# Fitting a nanobody to the strands and loops of an archaeal MoaD/ThiS protein

Binding a small protein across its β-strands and neighbouring loops poses a problem of mixed chemistry. Nonpolar side chains need a close-fitting cover, while nearby charges and backbone groups need polar partners or continued access to water. The target here was an archaeal MoaD/ThiS family protein, and the binder was a nanobody (VHH). All structures and binding effects were computational predictions, with no experimental measurements behind them.

Target sequence: MQARIVLKMPSGETRELIVKEYGKTIEDILVENNIAPDSVVILKDGKPIPVTEKINDGDSIIAIVAFSGG

Starting nanobody: QVQLQESGGGLVQPGGSLRLSCAASGDISRALVLGWYRQAPGHQRELVAVKRVAQPEKYTESVKGRFTISRDNARKMVYLQMNSLKPEDTAVYYCNAKILILVGGEPDAENYWGQGTQVTVSS

Predicted structure:
């Protein structure tokens, strides 16, 4: 399995996270990479989806980081 | 292009209420994040409340149960209802929007801020 999450940081920087494990949610990957799940908006195919969605093979997901947790 | 303009600030006694309004010059139906921030003198700007697509609303701990964020897409408005106001709520309040855009065909967000409205809670 291979999928990717592209993070759009508040600085304007992008980061790419590659997901190879089955059964992971978007939230799982964010937490593993020290990104607070409540600080992002997740887009797939231009549509917002919850961070609790499972990641499927071949997914390309945009995560827009809205703020630092406070 | 979106411009944001806050209103509804002012002087209020402790325990009072205010409703802040944020008027947008453009369509906010594609807003991914709508929020209110505040900045007191000598402090960094802090998140107060945020309304996000596909996630629960978030409030900073000190305002939970007292403040409520809402939106009206048809009127292009974002609101902050502030109840049980305390002197520590004194600050300039800023409206913020992150609006969905395409950059080279890829989804991204463009960030907009208002100019701020002063809220003063004082006896």
């Amino acid at each position: 399995m291979q999928a990717r999450i592209v993070l759009k940081m508040p600085s304007g920087e992008t980061r790419e996270l590659i997901v190879k494990e089955y059964g992971k949610t978007i939230e799982d990957i964010l937490v593993e990479n020290n990104i607070a799940p409540d600080s992002v908006v997740i887009l797939k195919d231009g549509k917002p989806i919850p961070v609790t969605e499972k990641i499927n093979d071949g997914d390309s997901i945009i995560a827009i980081v809205a703020f630092s947790g406070g | 292009q979106v411009q944001l303009q806050e209103s509804g600030g002012g002087l209020v006694q402790p325990g009072g209420s205010l409703r802040l309004s944020c008027a947008a010059s453009g369509d906010i139906s594609r807003a991914l994040v709508l929020g209110w921030y505040r900045q007191a003198p000598g402090h960094q700007r802090e998140l107060v409340a945020v309304k996000r697509v596909a996630q629960p609303e978030k409030y900073t701990e000190s305002v939970k149960g007292r403040f409520t964020i809402s939106r009206d897409n048809a009127r292009k408005m974002v609101y902050l209802q502030m109840n049980s106001l305390k002197p520590e709520d004194t600050a300039v309040y800023y409206c913020n929007a992150k609006i969905l855009i395409l950059v080279g065909g890829e989804p991204d967000a463009e960030n907009y801020w208002g100019q701020g409205t002063q809220v003063t809670v004082s006896s």

Residues were numbered sequentially along each chain, without an antibody numbering scheme. Every change was made in the nanobody, and each variant was compared with the parent sequence, meaning the best design up to that point. The starting nanobody could not be placed on the target with confidence.

## CDR2 and the contacts at target Lys8

Judged against the starting sequence, Arg52→Met in CDR2 conferred greatly improved predicted binding. Where the arginine design had no reliable placement, Met52 settled against target Ser39, Val41 and Phe67. A flexible, uncharged side chain plausibly suited this largely nonpolar patch better than a guanidinium group, which is costly to remove from water. This variant became the parent sequence.

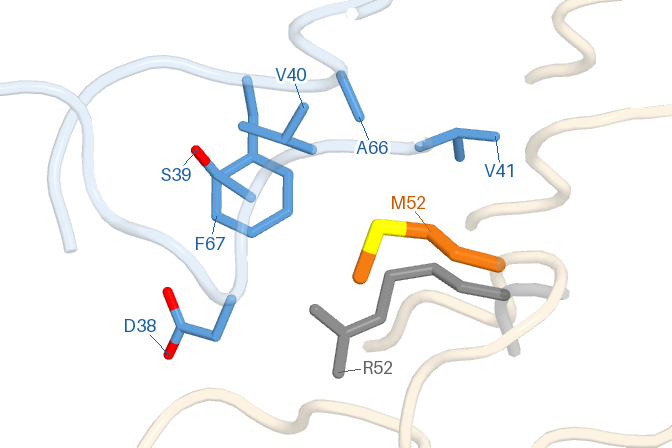
Arg52→Met near target Ser39, Val41 and Phe67, with the old side chain in gray, the new one in orange and target residues in blue. Here and below, any dashes link polar atoms that lie close in one sampled model; some don't hold up in repeat predictions, and the text doesn't count them.

Our model estimated that Ala54→Pro/Asp108→Ser diminished binding. In CDR2, Ala54 had only grazed target Pro48, Ile49 and Pro50, and proline rested more firmly on the latter two, but neighbouring Val53 lost contact with target Val41. In CDR3, Asp108 had formed a salt bridge with target Lys8, whereas serine merely brushed Lys8 and Ile64. Losing the charge pair was a plausible cost, although the two changes were not tested separately. Neither was kept.

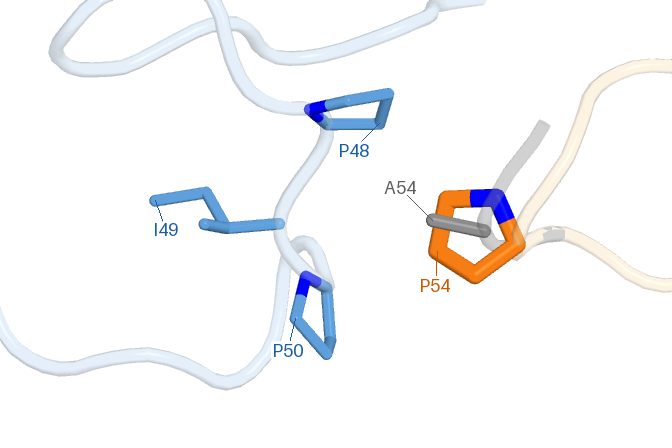
Ala54→Pro beside target Pro48, Ile49 and Pro50.

## Around target Ala66 and Phe67

The predicted binding outcome for Lys98→Pro in CDR3, relative to the parent sequence, was a large loss. Lys98 had leaned on target Ala66, and with proline the complex no longer had a dependable arrangement. Proline restricts the backbone and lacks an amide hydrogen, so it may have disturbed the base of CDR3. Lysine stayed.

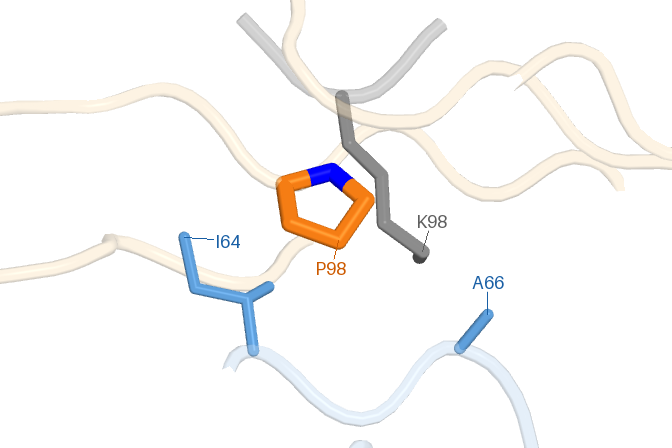
Lys98→Pro near target Ile64 and Ala66.

The modelled affinity of the Val50→Thr variant came out behind that of the parent sequence. Both side chains at this CDR2 position touched target Phe67, so the contacts alone did not explain the loss. Threonine has nearly the shape of valine but trades a methyl for a hydroxyl, which may have been poorly accommodated beside the aromatic ring. Valine was retained.

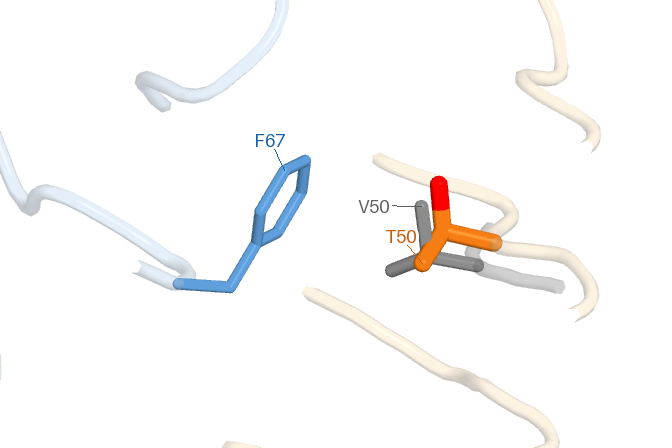
Val50→Thr beside target Phe67.

## CDR1 and CDR3 around target Ile64

Computational assessment of Lys98→Phe placed it above the parent sequence. In place of lysine's contact with target Ala66, the ring lay against Lys8, Met9, Pro10 and Ile64, and the nanobody shifted on the target. In CDR1, Leu32 moved from target Val41 to Ile64, and Val33 left Ala66 for Val41 and Ile64. Binder Met52 lost its contact with Phe67. The gain probably reflected both the ring's bridging of separate target segments and the new seating of CDR1. Phe98 was carried forward.

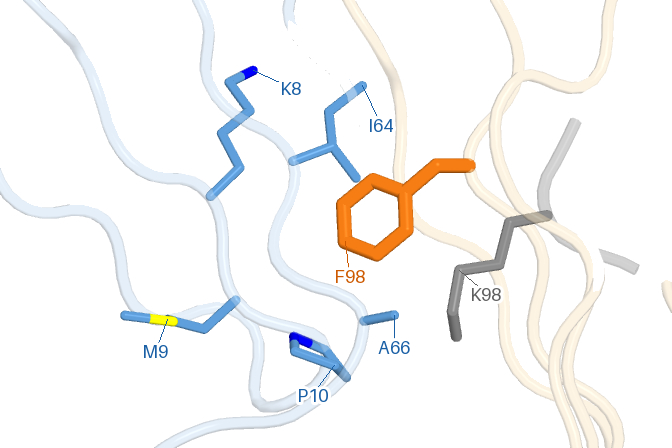
Lys98→Phe among target Lys8, Met9, Pro10, Ile64 and Ala66.

In the Leu32→Val variant, the predicted interaction with the target was preserved. Leucine had reached target Leu43 and Ile64, while the shorter valine touched only Leu43. The Ile64 contact appeared dispensable, perhaps because other binder residues also covered it. With no clear gain, the parent sequence kept leucine.

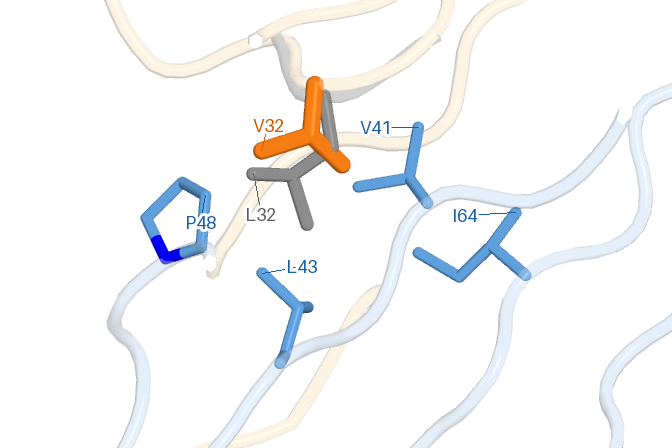
Leu32→Val near target Val41, Leu43 and Ile64.

Judged against the parent sequence, Phe98→Trp/Ala109→Trp in CDR3 conferred sharply diminished predicted binding. Trp98 held on to target Ile64 and reached Ala66, but gave up Lys8, Met9 and Pro10. Trp109 touched Lys8 and Ile64 without the backbone hydrogen bond that Ala109 had made to Lys8.

The nanobody also shifted. Leu32 returned from target Ile64 to Val41, Val33 lost both of those partners, Met52 regained Phe67, and Ala54 met Ile49. The two indoles may have been too bulky for the previous seating, although neither could be blamed individually. Both were discarded.

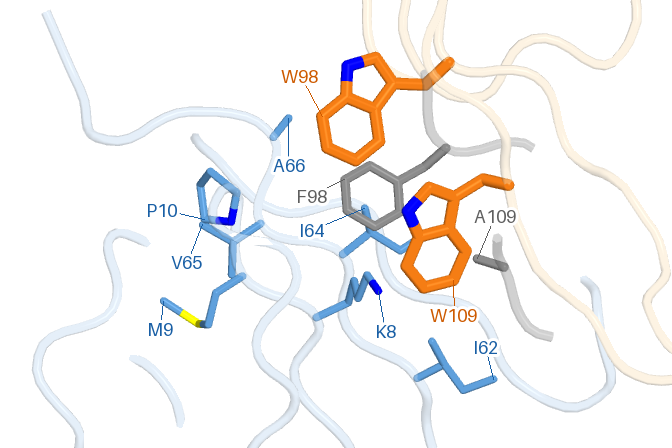
Phe98→Trp/Ala109→Trp near target Lys8, Met9, Pro10, Ile64 and Ala66.

Our model estimated that Leu32→Val/Ala109→Val boosted binding. Val32 again kept target Leu43 and released Ile64. Val109 lay against both Lys8 and Ile64, where alanine had rested on Ile64 and hydrogen-bonded through its backbone to Lys8. That bond disappeared, as did the contacts of Phe98 with target Lys8 and Leu100 with target Leu43.

Because Leu32→Val alone had been neutral in the same parent sequence, the gain pointed to Val109, either by itself or in cooperation with Val32. Its branched side chain plausibly filled the space between Ile64 and the hydrocarbon stem of Lys8. Both changes entered the parent sequence.

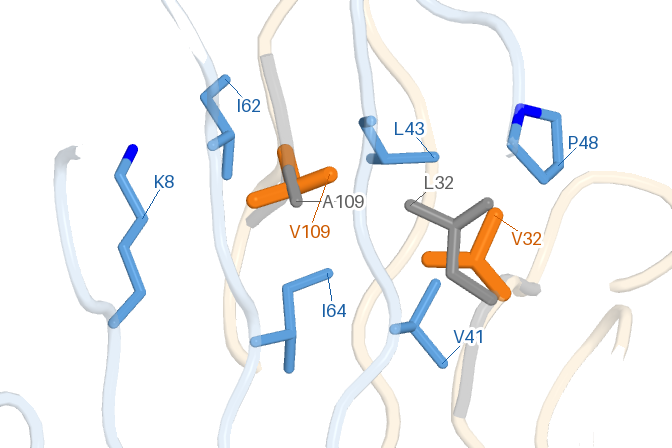
Leu32→Val/Ala109→Val near target Lys8, Leu43 and Ile64.

## CDR3 from target Asp45 to Pro10

For Pro107→Asn, the computed binding outcome relative to the parent sequence was a wash. Asparagine kept proline's contacts with the target loop at Asp45 and Gly46 and added a hydrogen bond to the Asp45 backbone. Such a bond may only replace one made with water, and any benefit could have been offset by a more flexible CDR3. Proline remained.

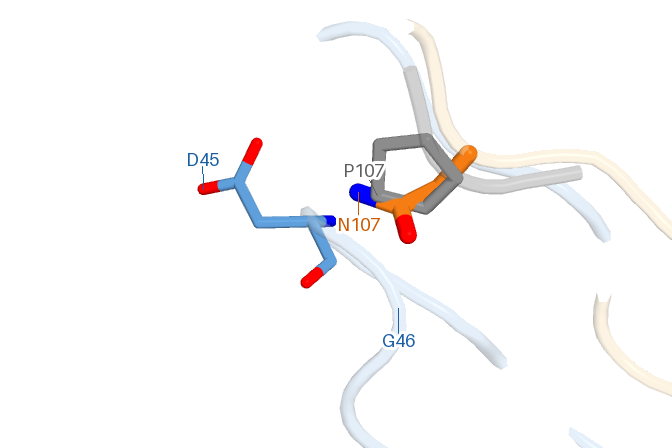
Pro107→Asn beside target Asp45 and Gly46.

The predicted affinity of the Val109→Met variant came out far behind that of the parent sequence. Methionine retained target Lys8 and Ile64 and extended to Leu43, while binder Phe98 regained Lys8. These added contacts did not account for the loss. Together with the alanine and tryptophan variants, the result suggested a space suited to a compact side chain, where a longer one might introduce strain. Val109 stayed.

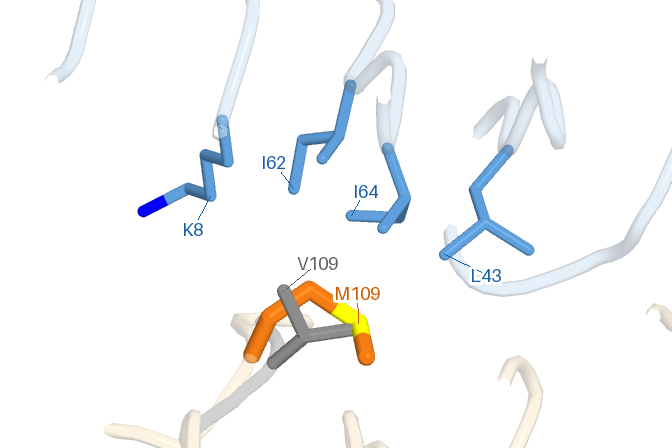
Val109→Met among target Lys8, Leu43, Ile62 and Ile64.

Evaluation of Phe98→Val placed its modelled binding below that of the parent sequence. Valine still touched target Ile64 but no longer reached Met9 or Pro10. Binder Val33 also lost Val41 and Ile64, and framework Tyr37 lost Pro10. New contacts from Val50 to target Phe67 and Leu100 to target Gly46 evidently did not compensate. Nonpolar character without sufficient reach seemed inadequate at position 98, and the change was dropped.

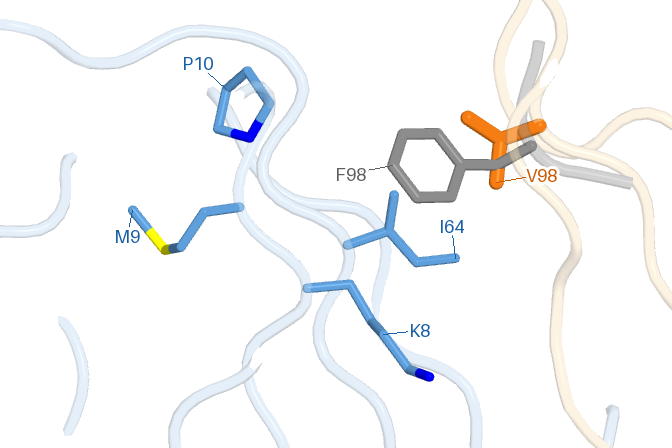
Phe98→Val near target Lys8, Met9, Pro10 and Ile64.

In the Phe98→Arg variant, the computed interaction with the target was preserved. Arginine kept the Ile64 contact and replaced the ring's packing against Met9 and Pro10 with hydrogen bonds to the backbone of target Lys8, Met9 and Val65. Elsewhere, Val33 lost target Val41, Tyr37 lost Pro10, and Val109 lost Lys8.

Position 98 therefore did not seem to require an aromatic ring. What phenylalanine and arginine shared, unlike the other residues tried there, was engagement of both Ile64 and the target segment from Lys8 to Pro10. Since arginine offered no clear advantage, Phe98 remained.

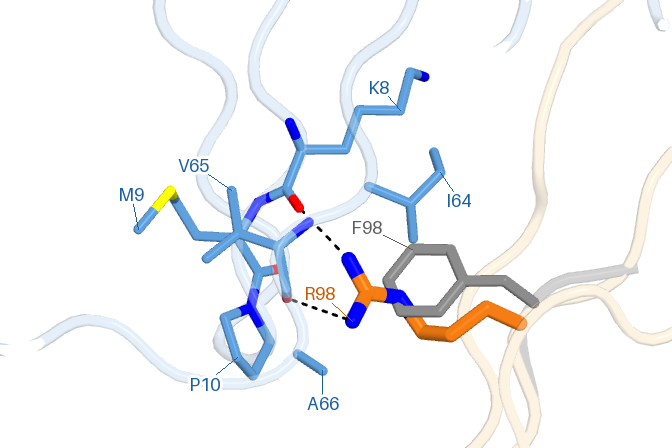
Phe98→Arg near target Lys8, Met9, Pro10, Ile64 and Val65.

## The target loops at Pro10 and Pro48

Judged against the parent sequence, Asn111→Tyr in CDR3 conferred much weaker predicted binding. Asparagine had nestled against target Pro10 and hydrogen-bonded to its backbone. Tyrosine did neither and touched Gly12 instead, while binder Val32 picked up Ile64. The ring probably could not present a donor where the amide had, leaving the Pro10 carbonyl less well satisfied. Asn111 was kept.

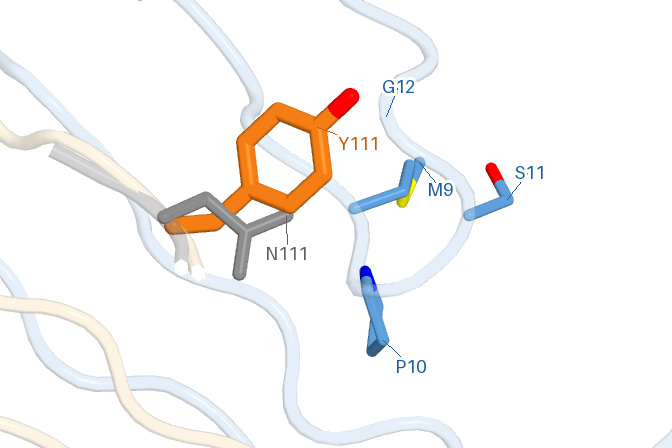
Asn111→Tyr beside target Met9, Pro10, Ser11 and Gly12.

Our model estimated that Val53→Pro in CDR2 diminished binding. Proline retained valine's contacts with target Val41 and Pro48, but its neighbours changed partners. Met52 lost target Ser39, and Gln55 lost both its hydrogen bond to the Pro37 backbone and its contact with Asp38. Lys58 gained a hydrogen bond to the Asp38 backbone, Phe98 met Lys8, and Leu100 met Gly46, without making up the difference. Proline's backbone constraint may have reshaped CDR2, and the change was not adopted.

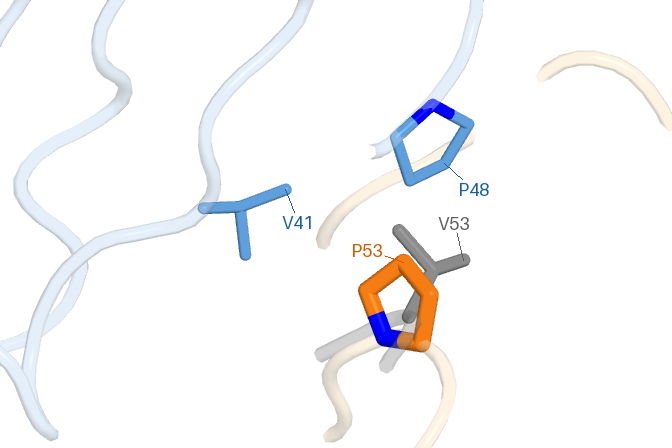
Val53→Pro near target Val41 and Pro48.

The predicted binding outcome for Asn111→Gln, with the parent sequence as the reference, was essentially unchanged. Glutamine kept both the packing against target Pro10 and the hydrogen bond to its backbone, although binder Phe98 lost touch with that proline. Read alongside the tyrosine variant, this suggested that a well-placed amide mattered more than its exact length. Asparagine remained.

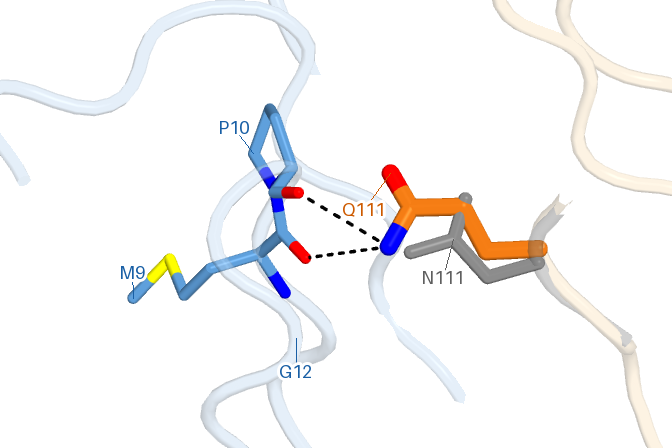
Asn111→Gln beside target Met9, Pro10 and Gly12.

The modelled affinity of the Val53→Ile variant came out even with that of the parent sequence. Isoleucine met the same target residues, Val41 and Pro48, and its extra carbon found no new partner. Unlike proline, it preserved the neighbouring contacts, consistent with a position that accepted either branched hydrocarbon. Valine was retained.

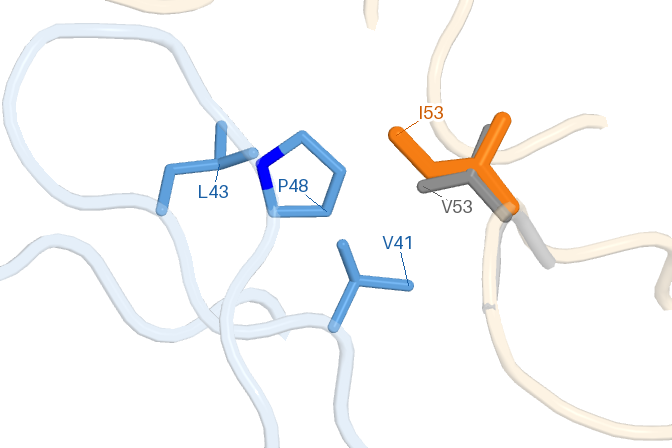
Val53→Ile near target Val41, Leu43 and Pro48.

Computational assessment of Leu100→Glu in CDR3 placed it level with the parent sequence. Leucine had only skimmed target Leu43 and Gly46. Glutamate did likewise and also brushed Lys47 without forming a salt bridge, while the backbone of binder Val109 gained a hydrogen bond to target Lys8. Tolerance of a charge suggested that position 100 lay at a solvent-exposed rim. The change was not carried forward.

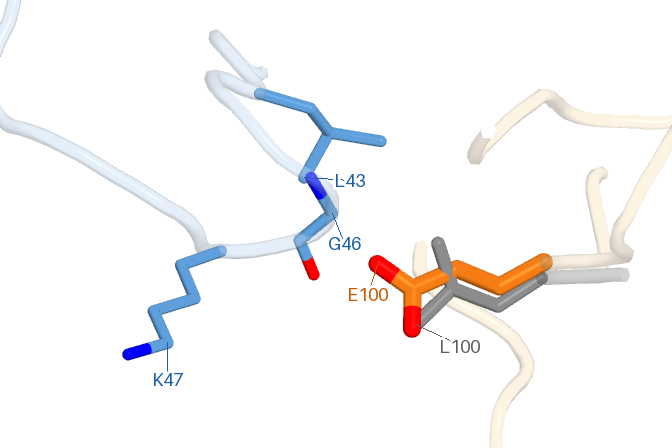
Leu100→Glu near target Leu43, Gly46 and Lys47.

## What the predictions favored at this site

The best design carried Leu32→Val/Arg52→Met/Lys98→Phe/Ala109→Val. It had a confidently modelled interface and far better predicted binding than the starting nanobody.

Final nanobody: QVQLQESGGGLVQPGGSLRLSCAASGDISRAVVLGWYRQAPGHQRELVAVKMVAQPEKYTESVKGRFTISRDNARKMVYLQMNSLKPEDTAVYYCNAFILILVGGEPDVENYWGQGTQVTVSS

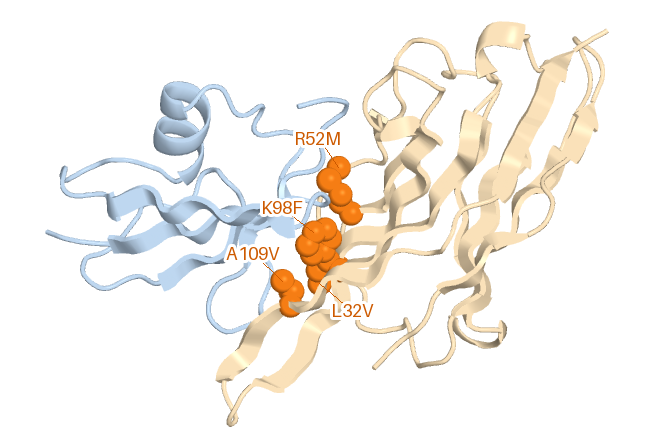
The final complex, with the target in pale blue, the nanobody in pale orange and side chains that differ from the start shown as orange spheres.

The predictions favored a close nonpolar cover over target Val41, Leu43 and Ile64. On the binder, that meant methionine rather than arginine at 52, valine or isoleucine at 53, leucine or valine at 32, and a compact valine at 109, supported by Val33. Position 98 did best when it linked Ile64 to the target's Lys8–Pro10 segment, through either phenylalanine packing or arginine hydrogen bonds.

Around that core, the predictions favored an amide at binder position 111 to meet the backbone of target Pro10. Framework Tyr37 and Trp113 also gathered at that proline, and framework Leu47 covered target Phe67. Binder Gln55 hydrogen-bonded to the backbone of target Pro37 and Val40, and Lys58 paired with Asp38 and bonded to Ser39, though none of these binder positions was varied. The salt bridge from binder Asp108 to target Lys8 looked worth keeping, while positions 100 and 107 tolerated the polar replacements tried.

The predictions disfavored proline at binder positions 53 and 98, threonine at 50, a short side chain at 98, methionine at 109, paired tryptophans at 98 and 109, and tyrosine at 111. Extra contacts alone were a poor guide to predicted binding, which favored side chains that fitted the available space and satisfied the target's nearby backbone groups.